Client: The target is a DUF2218 domain-containing protein from unclassified Roseateles.

Its sequence is: MLKSQASVATPMAEQFLFKLAKHFAKKIPVQQESHQAQLRFEFGDCRMSIAGEGESLALVFDCETPDAATQQRLHWVLDAHLELLTRREPLRPVWRALES

The starting minibinder is: MSERDRRRRRRRNRIAASSVRRLLRRARSPDERRIAERLYREAMRLLRQASDGEASSEALEEAGNLIRLIIFLLD

Predicted starting complex, target first:
Amino acid sequence: MLKSQASVATPMAEQFLFKLAKHFAKKIPVQQESHQAQLRFEFGDCRMSIAGEGESLALVFDCETPDAATQQRLHWVLDAHLELLTRREPLRPVWRALES
Amino acid sequence: MSERDRRRRRRRNRIAASSVRRLLRRARSPDERRIAERLYREAMRLLRQASDGEASSEALEEAGNLIRLIIFLLD
């Protein structure tokens, strides 16, 4: 299993988490709590969570996938949906690999 | 991956790409259509490279994943 993470600094992290979780729930199984959501794709998993506070507030994506190809696929899915959500001020995640 | 397997994957991807081209009309907003069209162009570029006989199995897989993304995005 490969792990990756992105952090998107935004004062709207909670609003974006809520909107993304609601959108994905129409397409895949989602477990949503107040400040985190688990996205259950057929090809991998992503946990969204809130980190920081005030000016350091961020929406964090933690991904787990079986291989590099599905990792790229999951990153592309998340990038595209975030782009749709943030069209006026596009926020693009910067993905980093984590040690497993 | 054998030459035969690579050829079969390429054919499948072209059929899927034709179907996705029709799905672009189902975009629900100009932003959704713009993103889907960009992904479609990237997928077609990779499939064109495969037709030229220099494609790797990674490029064919990447094109397939872009096609699946477009379907997921527009669904």

Consultant: Every structure and outcome here is a computer prediction, not a measurement.

Client: How does R38K+N65F+F72Q+L73E compare with that starting template?

Consultant: It underperforms in silico. In the template, binder Arg38 in helix 2 forms a salt bridge with target Glu83. In helix 3, Asn65 rests on target Arg73 and Trp76, Phe72 sits in a largely hydrophobic pocket, and Leu73 meets target His81. The mutant has no reliable pose. Making two hydrophobic contact residues polar may be the cost, but the four mutations can't be separated.

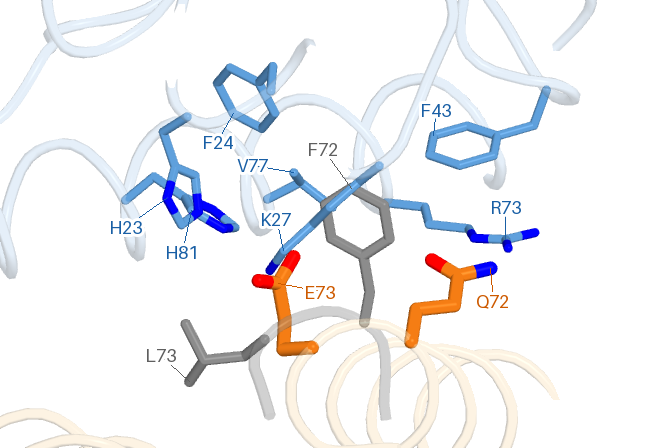
F72Q+L73E overlaid on the template's pose near target Phe24, Lys27 and His81, with old side chains gray, new ones orange and target residues blue. Here and below, any dashes link polar atoms that lie close in one sampled model; only those that persist from model to model count as bonds in the text.

Client: What about D31L+E61Q+E62K+L66F?

Consultant: That is expected to hurt. Binder Asp31 pairs with target Arg87, a salt bridge leucine cannot make. Binder Glu61 lies against target Ala69, while Glu62 and Leu66 both touch target Trp76, so that ring would face a reversed charge and extra bulk. The model can't place this design with confidence, leaving its contacts unknown.

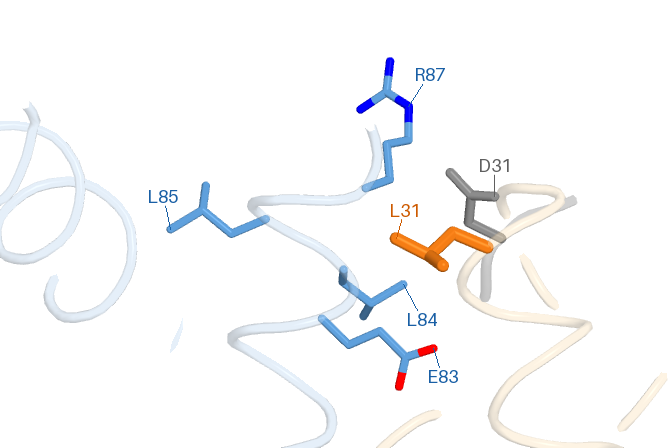
D31L overlaid on the template's pose near target Glu83, Leu84 and Arg87.

Client: And D31K+E32Q+R38H+L73S?

Consultant: It is predicted to impair binding, and no dependable complex emerges. Binder Lys31 would put a positive charge by target Arg87, and a mostly neutral His38 would be a weaker partner for target Glu83. Ser73 offers target His81 less surface than leucine does. Binder Glu32 only grazes target Leu84 to begin with. Any of these could contribute.

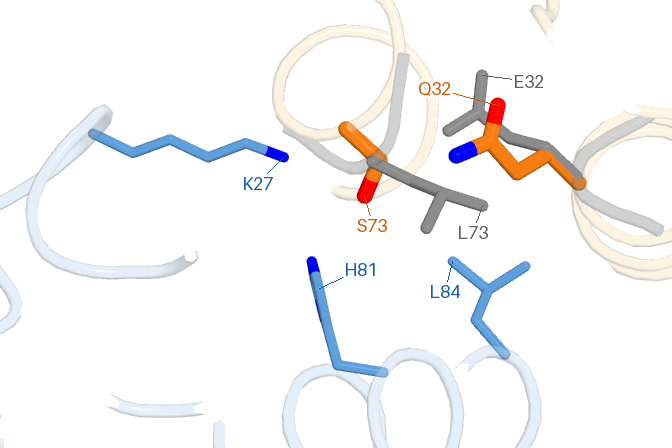
L73S+E32Q set on the template's pose beside target Lys27, His81 and Leu84.

Client: What does F72S do alone?

Consultant: It underperforms in silico. Binder Phe72 nestles among target Phe24, Lys27, Ile28, Phe41, Val77 and His81, with a backbone hydrogen bond to Lys27. The mutant's pose is uncertain, but small, polar serine would presumably leave that pocket unfilled.

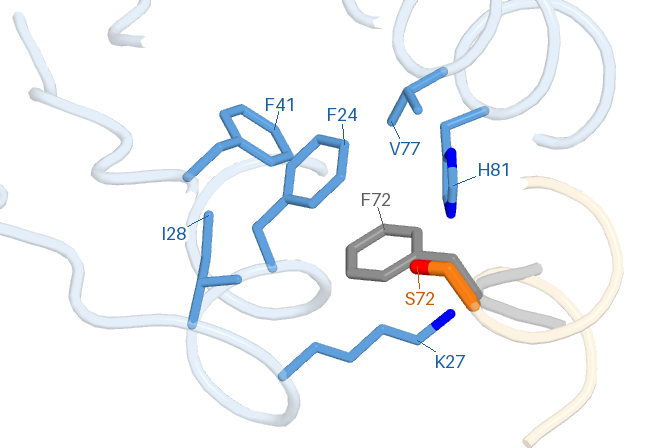
F72S set on the template's pose among target Phe24, Ile28, Phe41 and Val77.

Client: How does R38Y fare?

Consultant: It is expected to hurt. Tyrosine has size and can hydrogen bond, but lacks the positive charge that binder Arg38 presents to target Glu83. Losing that salt bridge is the likely reason, though there is no trustworthy pose to confirm it.

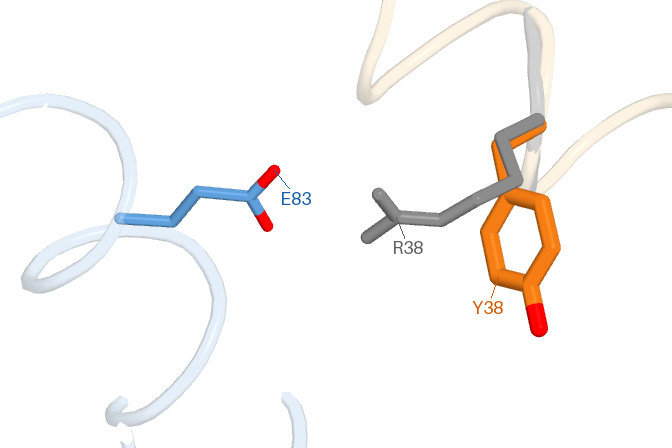
R38Y superimposed on the template's pose next to target Glu83.

Client: What happens with S51R+E61I+N65H+D75N?

Consultant: The design underperforms in silico and has no clear placement. Binder Ser51 makes no steady target contact, and the terminal Asp75 just brushes target Lys27. The more direct changes put a branched Ile61 by target Ala69 and a His65 ring by target Arg73 and Trp76. The contacts don't identify a cause.

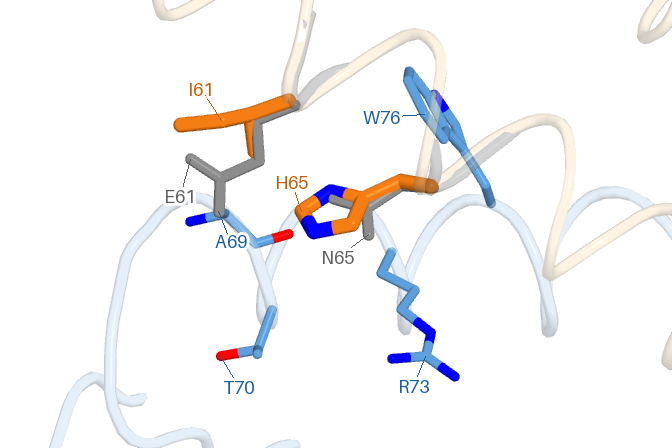
N65H+E61I overlaid on the template's pose near target Ala69, Arg73 and Trp76.

Client: And N65L by itself?

Consultant: It is predicted to impair binding. Binder Asn65 lies against target Arg73 and Trp76, and where leucine would settle is unresolved. Since the two side chains are similar in size, I infer that a polar group is better suited beside the arginine.

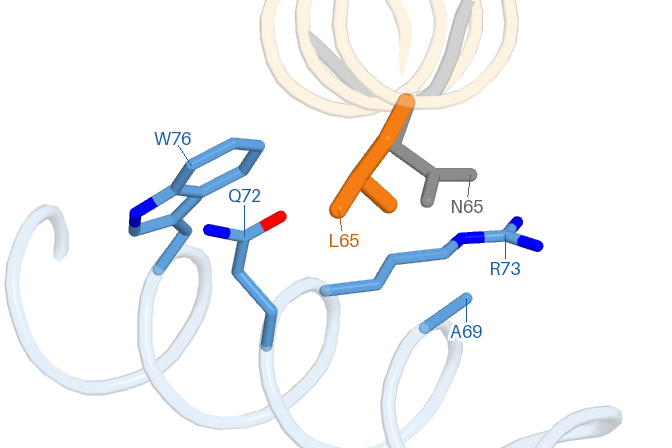
N65L set on the template's pose beside target Gln72, Arg73 and Trp76.

Client: What about F72Q alone?

Consultant: It is expected to hurt, so the starting design remains the template. Glutamine reaches further than serine, yet it too gives no convincing pose. Both results suggest that the pocket lined by target Phe24, Ile28 and Phe41 needs nonpolar bulk.

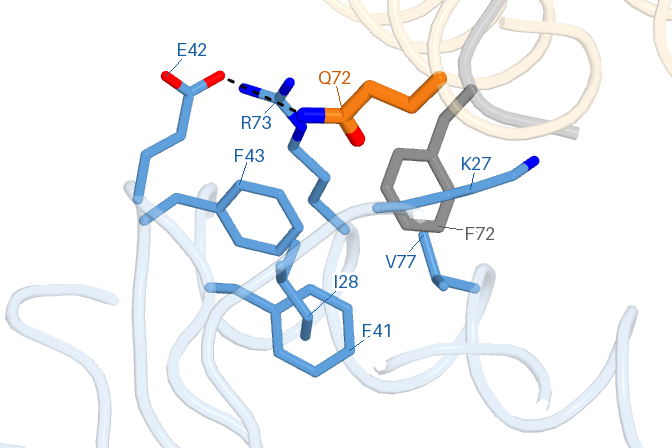
F72Q with target Lys27, Ile28, Phe41 and Val77.

Client: What does E32K do?

Consultant: It is predicted to improve binding greatly, and this design becomes the template. Where binder Glu32 in helix 2 only skims target Leu84, Lys32 packs against it, and binder Leu73 gains contact with the same leucine. Lysine's longer hydrocarbon stretch probably suits that nonpolar surface better than a carboxylate, though the charge reversal may matter too.

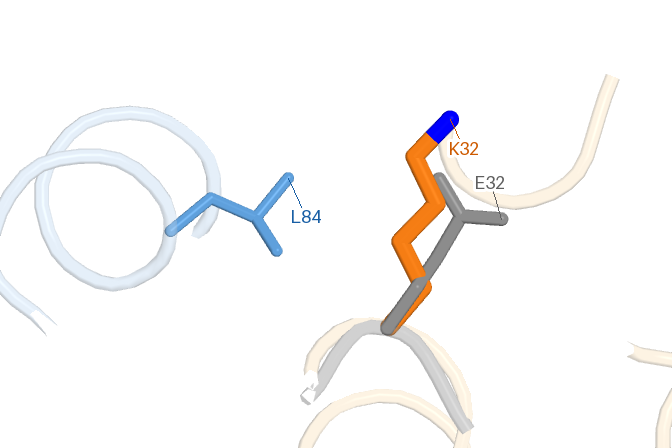
E32K beside target Leu84.

Client: How about K32W+E62L+R68Q+F72Y?

Consultant: It underperforms badly in silico, with no reliable pose. Bulky tryptophan replaces the lysine on target Leu84, and Tyr72 would bring a hydroxyl into the hydrophobic pocket. The binder also gives up Glu62, which touches target Gln72 and Trp76, and Arg68, which lies along target Arg73. No single mutation can be blamed.

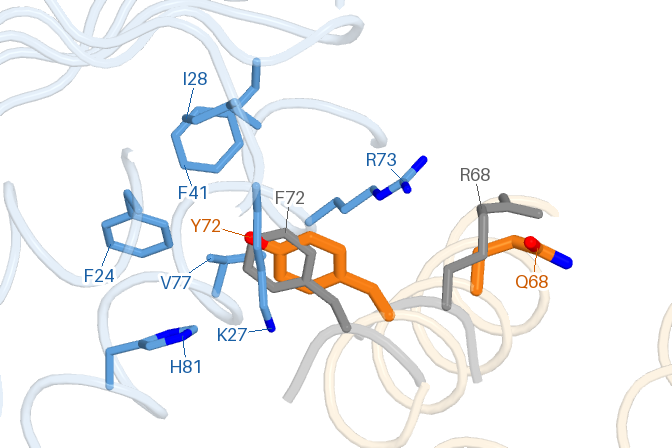
F72Y+R68Q with target Phe24, Phe41, Arg73 and His81.

Client: And L69V?

Consultant: It outperforms the template by a wide margin in silico and is carried forward. Binder Leu69, in helix 3, touches target Trp76, Val77 and Ala80. Val69 keeps the first two and meets Arg73 instead of Ala80. Binder Ile35 and Leu73 now reach Ala80, while Asn65 leaves Trp76. The shorter side chain may let both binder helices settle more closely against the target helix.

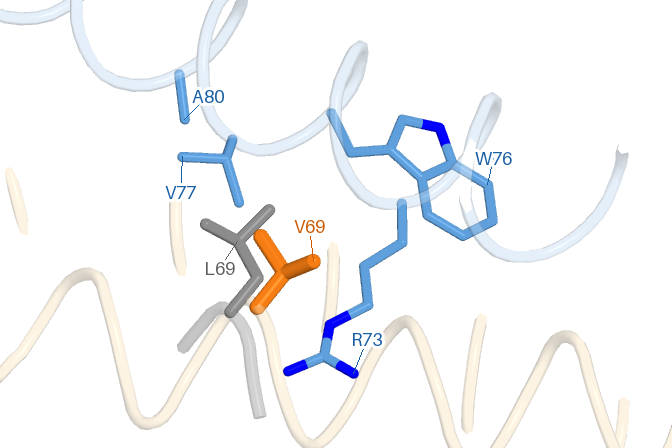
L69V with target Arg73, Trp76, Val77 and Ala80.

Client: What does R68K change?

Consultant: Predicted binding is about the same, so the template stays. Either side chain lies against target Arg73, keeping two positive charges close together. Binder Arg38 also comes near the like charge of target Arg92, with no evident net effect.

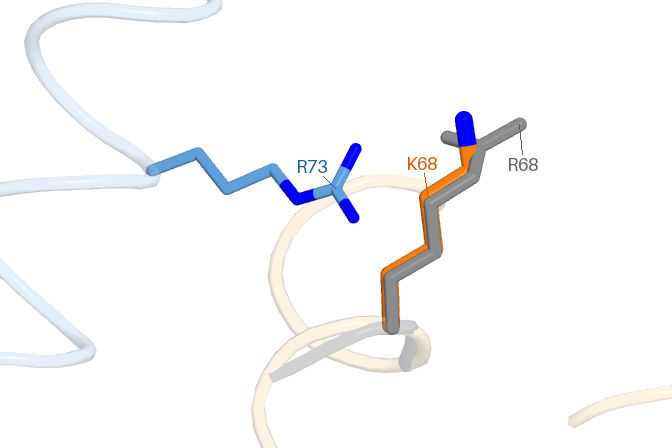
R68K beside target Arg73.

Client: And I71V?

Consultant: It is essentially neutral in silico and isn't kept. Although this position is in the binder's helix 3, neither side chain makes steady contact with the target, which probably explains why losing a methyl group matters little. Binder Arg38 again approaches target Arg92.

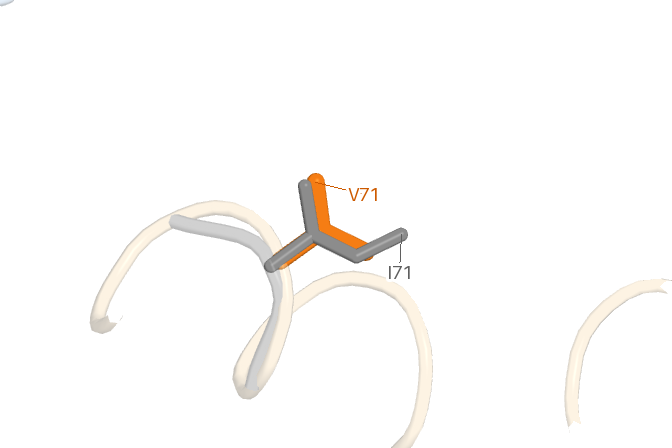
I71V, with no target residue near enough to draw.

Client: What about E61V+R68K+L73F+D75N?

Consultant: That is expected to help, and it becomes the template. Binder Phe73 keeps leucine's contacts with target Ala80 and Leu84, adding His81 and a backbone hydrogen bond to Lys27. Val61 has less contact with target Ala69 than glutamate, Lys68 stays on target Arg73, and Asn75 still only brushes Lys27. Elsewhere, binder Lys32 no longer sits near the like charge of target Lys27, and binder Ile35 loses Ala80. The larger ring at 73 is a plausible source of the gain, but no design isolates it.

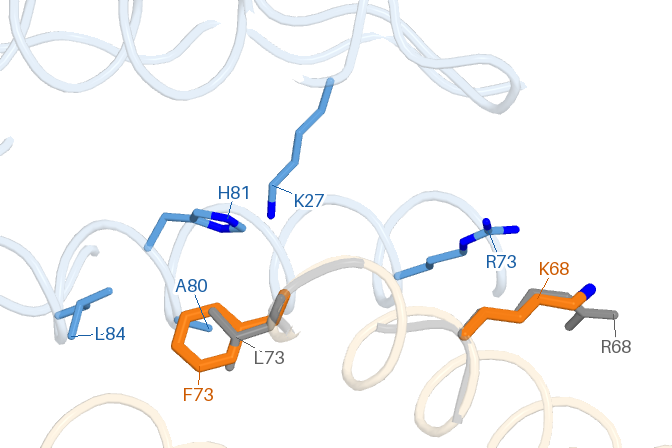
L73F+R68K with target Lys27, Arg73, Ala80, His81 and Leu84.

Client: How does E62M+V69I+F72M+F73K do?

Consultant: It is predicted to impair binding severely, and the model finds no settled arrangement. The binder loses both aromatic rings: flexible methionine takes the pocket position, and charged lysine would face target Ala80, His81 and Leu84. Ile69 adds bulk by target Val77, and Met62 changes a partner of target Trp76. I suspect the lost rings, though all four mutations could contribute.

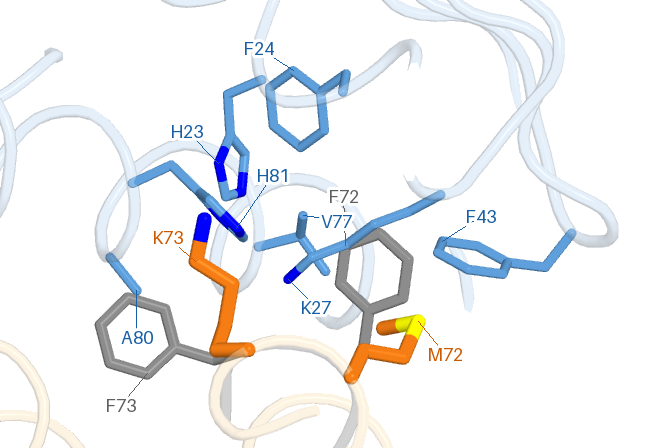
F72M+F73K overlaid on the template's pose near target Phe24, Val77, Ala80 and His81.

Client: What happens with A55N+E62L+N65E+I67L?

Consultant: It outperforms the template in silico and replaces it. Binder Asn65 touches target Arg73 and hydrogen bonds to the backbone of Ala69. Glu65 packs against both and trades that bond for a salt bridge with Arg73. Binder Leu62 keeps glutamate's contact with target Trp76 and adds Ala69 and Gln72. Position 55, in a loop, and position 67 make no steady target contact before or after. Charge pairing and broader packing probably explain the gain, in unknown shares.

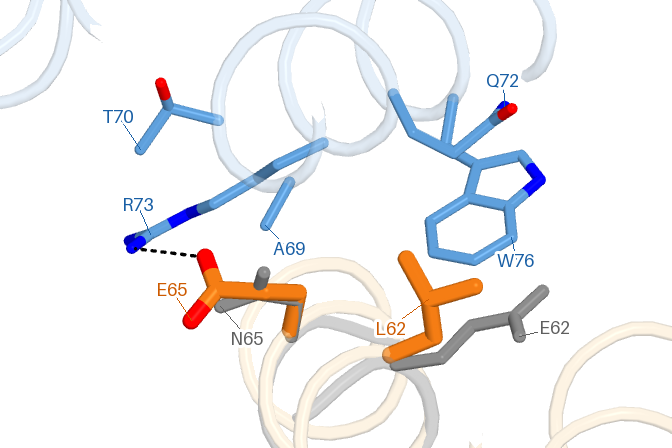
N65E+E62L with target Ala69, Gln72, Arg73 and Trp76.

Client: And L46V+E65D+V69P+F72W?

Consultant: It is expected to hurt a great deal, and yields no credible pose. Proline is liable to disrupt helix 3 just where Val69 meets target Arg73, Trp76 and Val77. Tryptophan may overfill Phe72's pocket, and the shorter Asp65 may not reach Arg73. Binder Leu46 has only a glancing contact with Trp76 to lose. These possibilities can't be told apart.

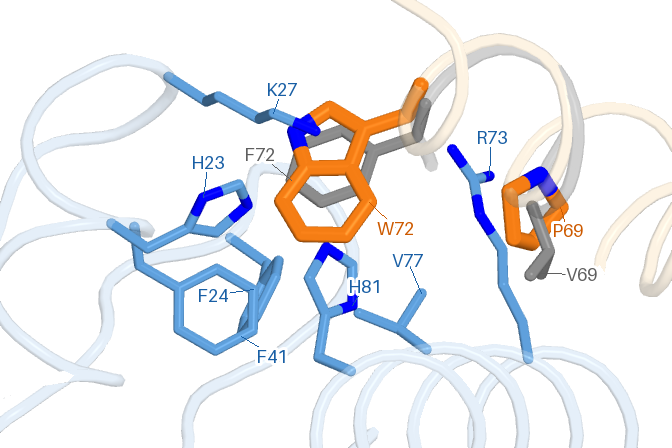
F72W+V69P set on the template's pose near target Phe24, Phe41, Arg73 and Val77.

Client: Which design is best overall?

Consultant: The one carrying E32K+A55N+E61V+E62L+N65E+I67L+R68K+L69V+L73F+D75N. It is predicted to bind far better than the start, with a confidently modelled interface.

Its sequence is: MSERDRRRRRRRNRIAASSVRRLLRRARSPDKRRIAERLYREAMRLLRQASDGENSSEALVLAGELLKVIIFFLN

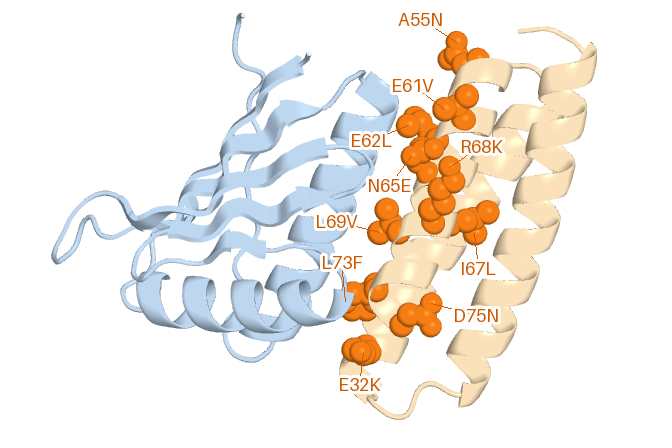
The final complex, with the target pale blue, the binder pale orange and side chains that differ from the start as orange spheres.

Client: So what does this target want from a binder?

Consultant: The predictions favor a hydrophobic face on helix 3. Binder Phe72 fills the pocket around target Phe24, Ile28, Phe41 and Val77, and Phe73 covers target Ala80, His81 and Leu84. Compact valine is preferred to leucine at 69, and leucines at 62 and 66 lie against target Trp76. From helix 2, Lys32 and Ile35 close over target Leu84.

Around that face, they favor complementary charges: binder Asp31 with target Arg87, binder Arg38 with target Glu83, and binder Glu65 with target Arg73. Single mutations support Lys32, Arg38, Val69 and Phe72, while the other choices rest on combined mutations or modelled contacts.

They argue against serine or glutamine at 72, tyrosine at 38 and leucine at 65. Less certainly, because these appear only in combinations, they also disfavor other replacements for Phe72, polar residues at 73, losing the acid at 31, and proline within helix 3.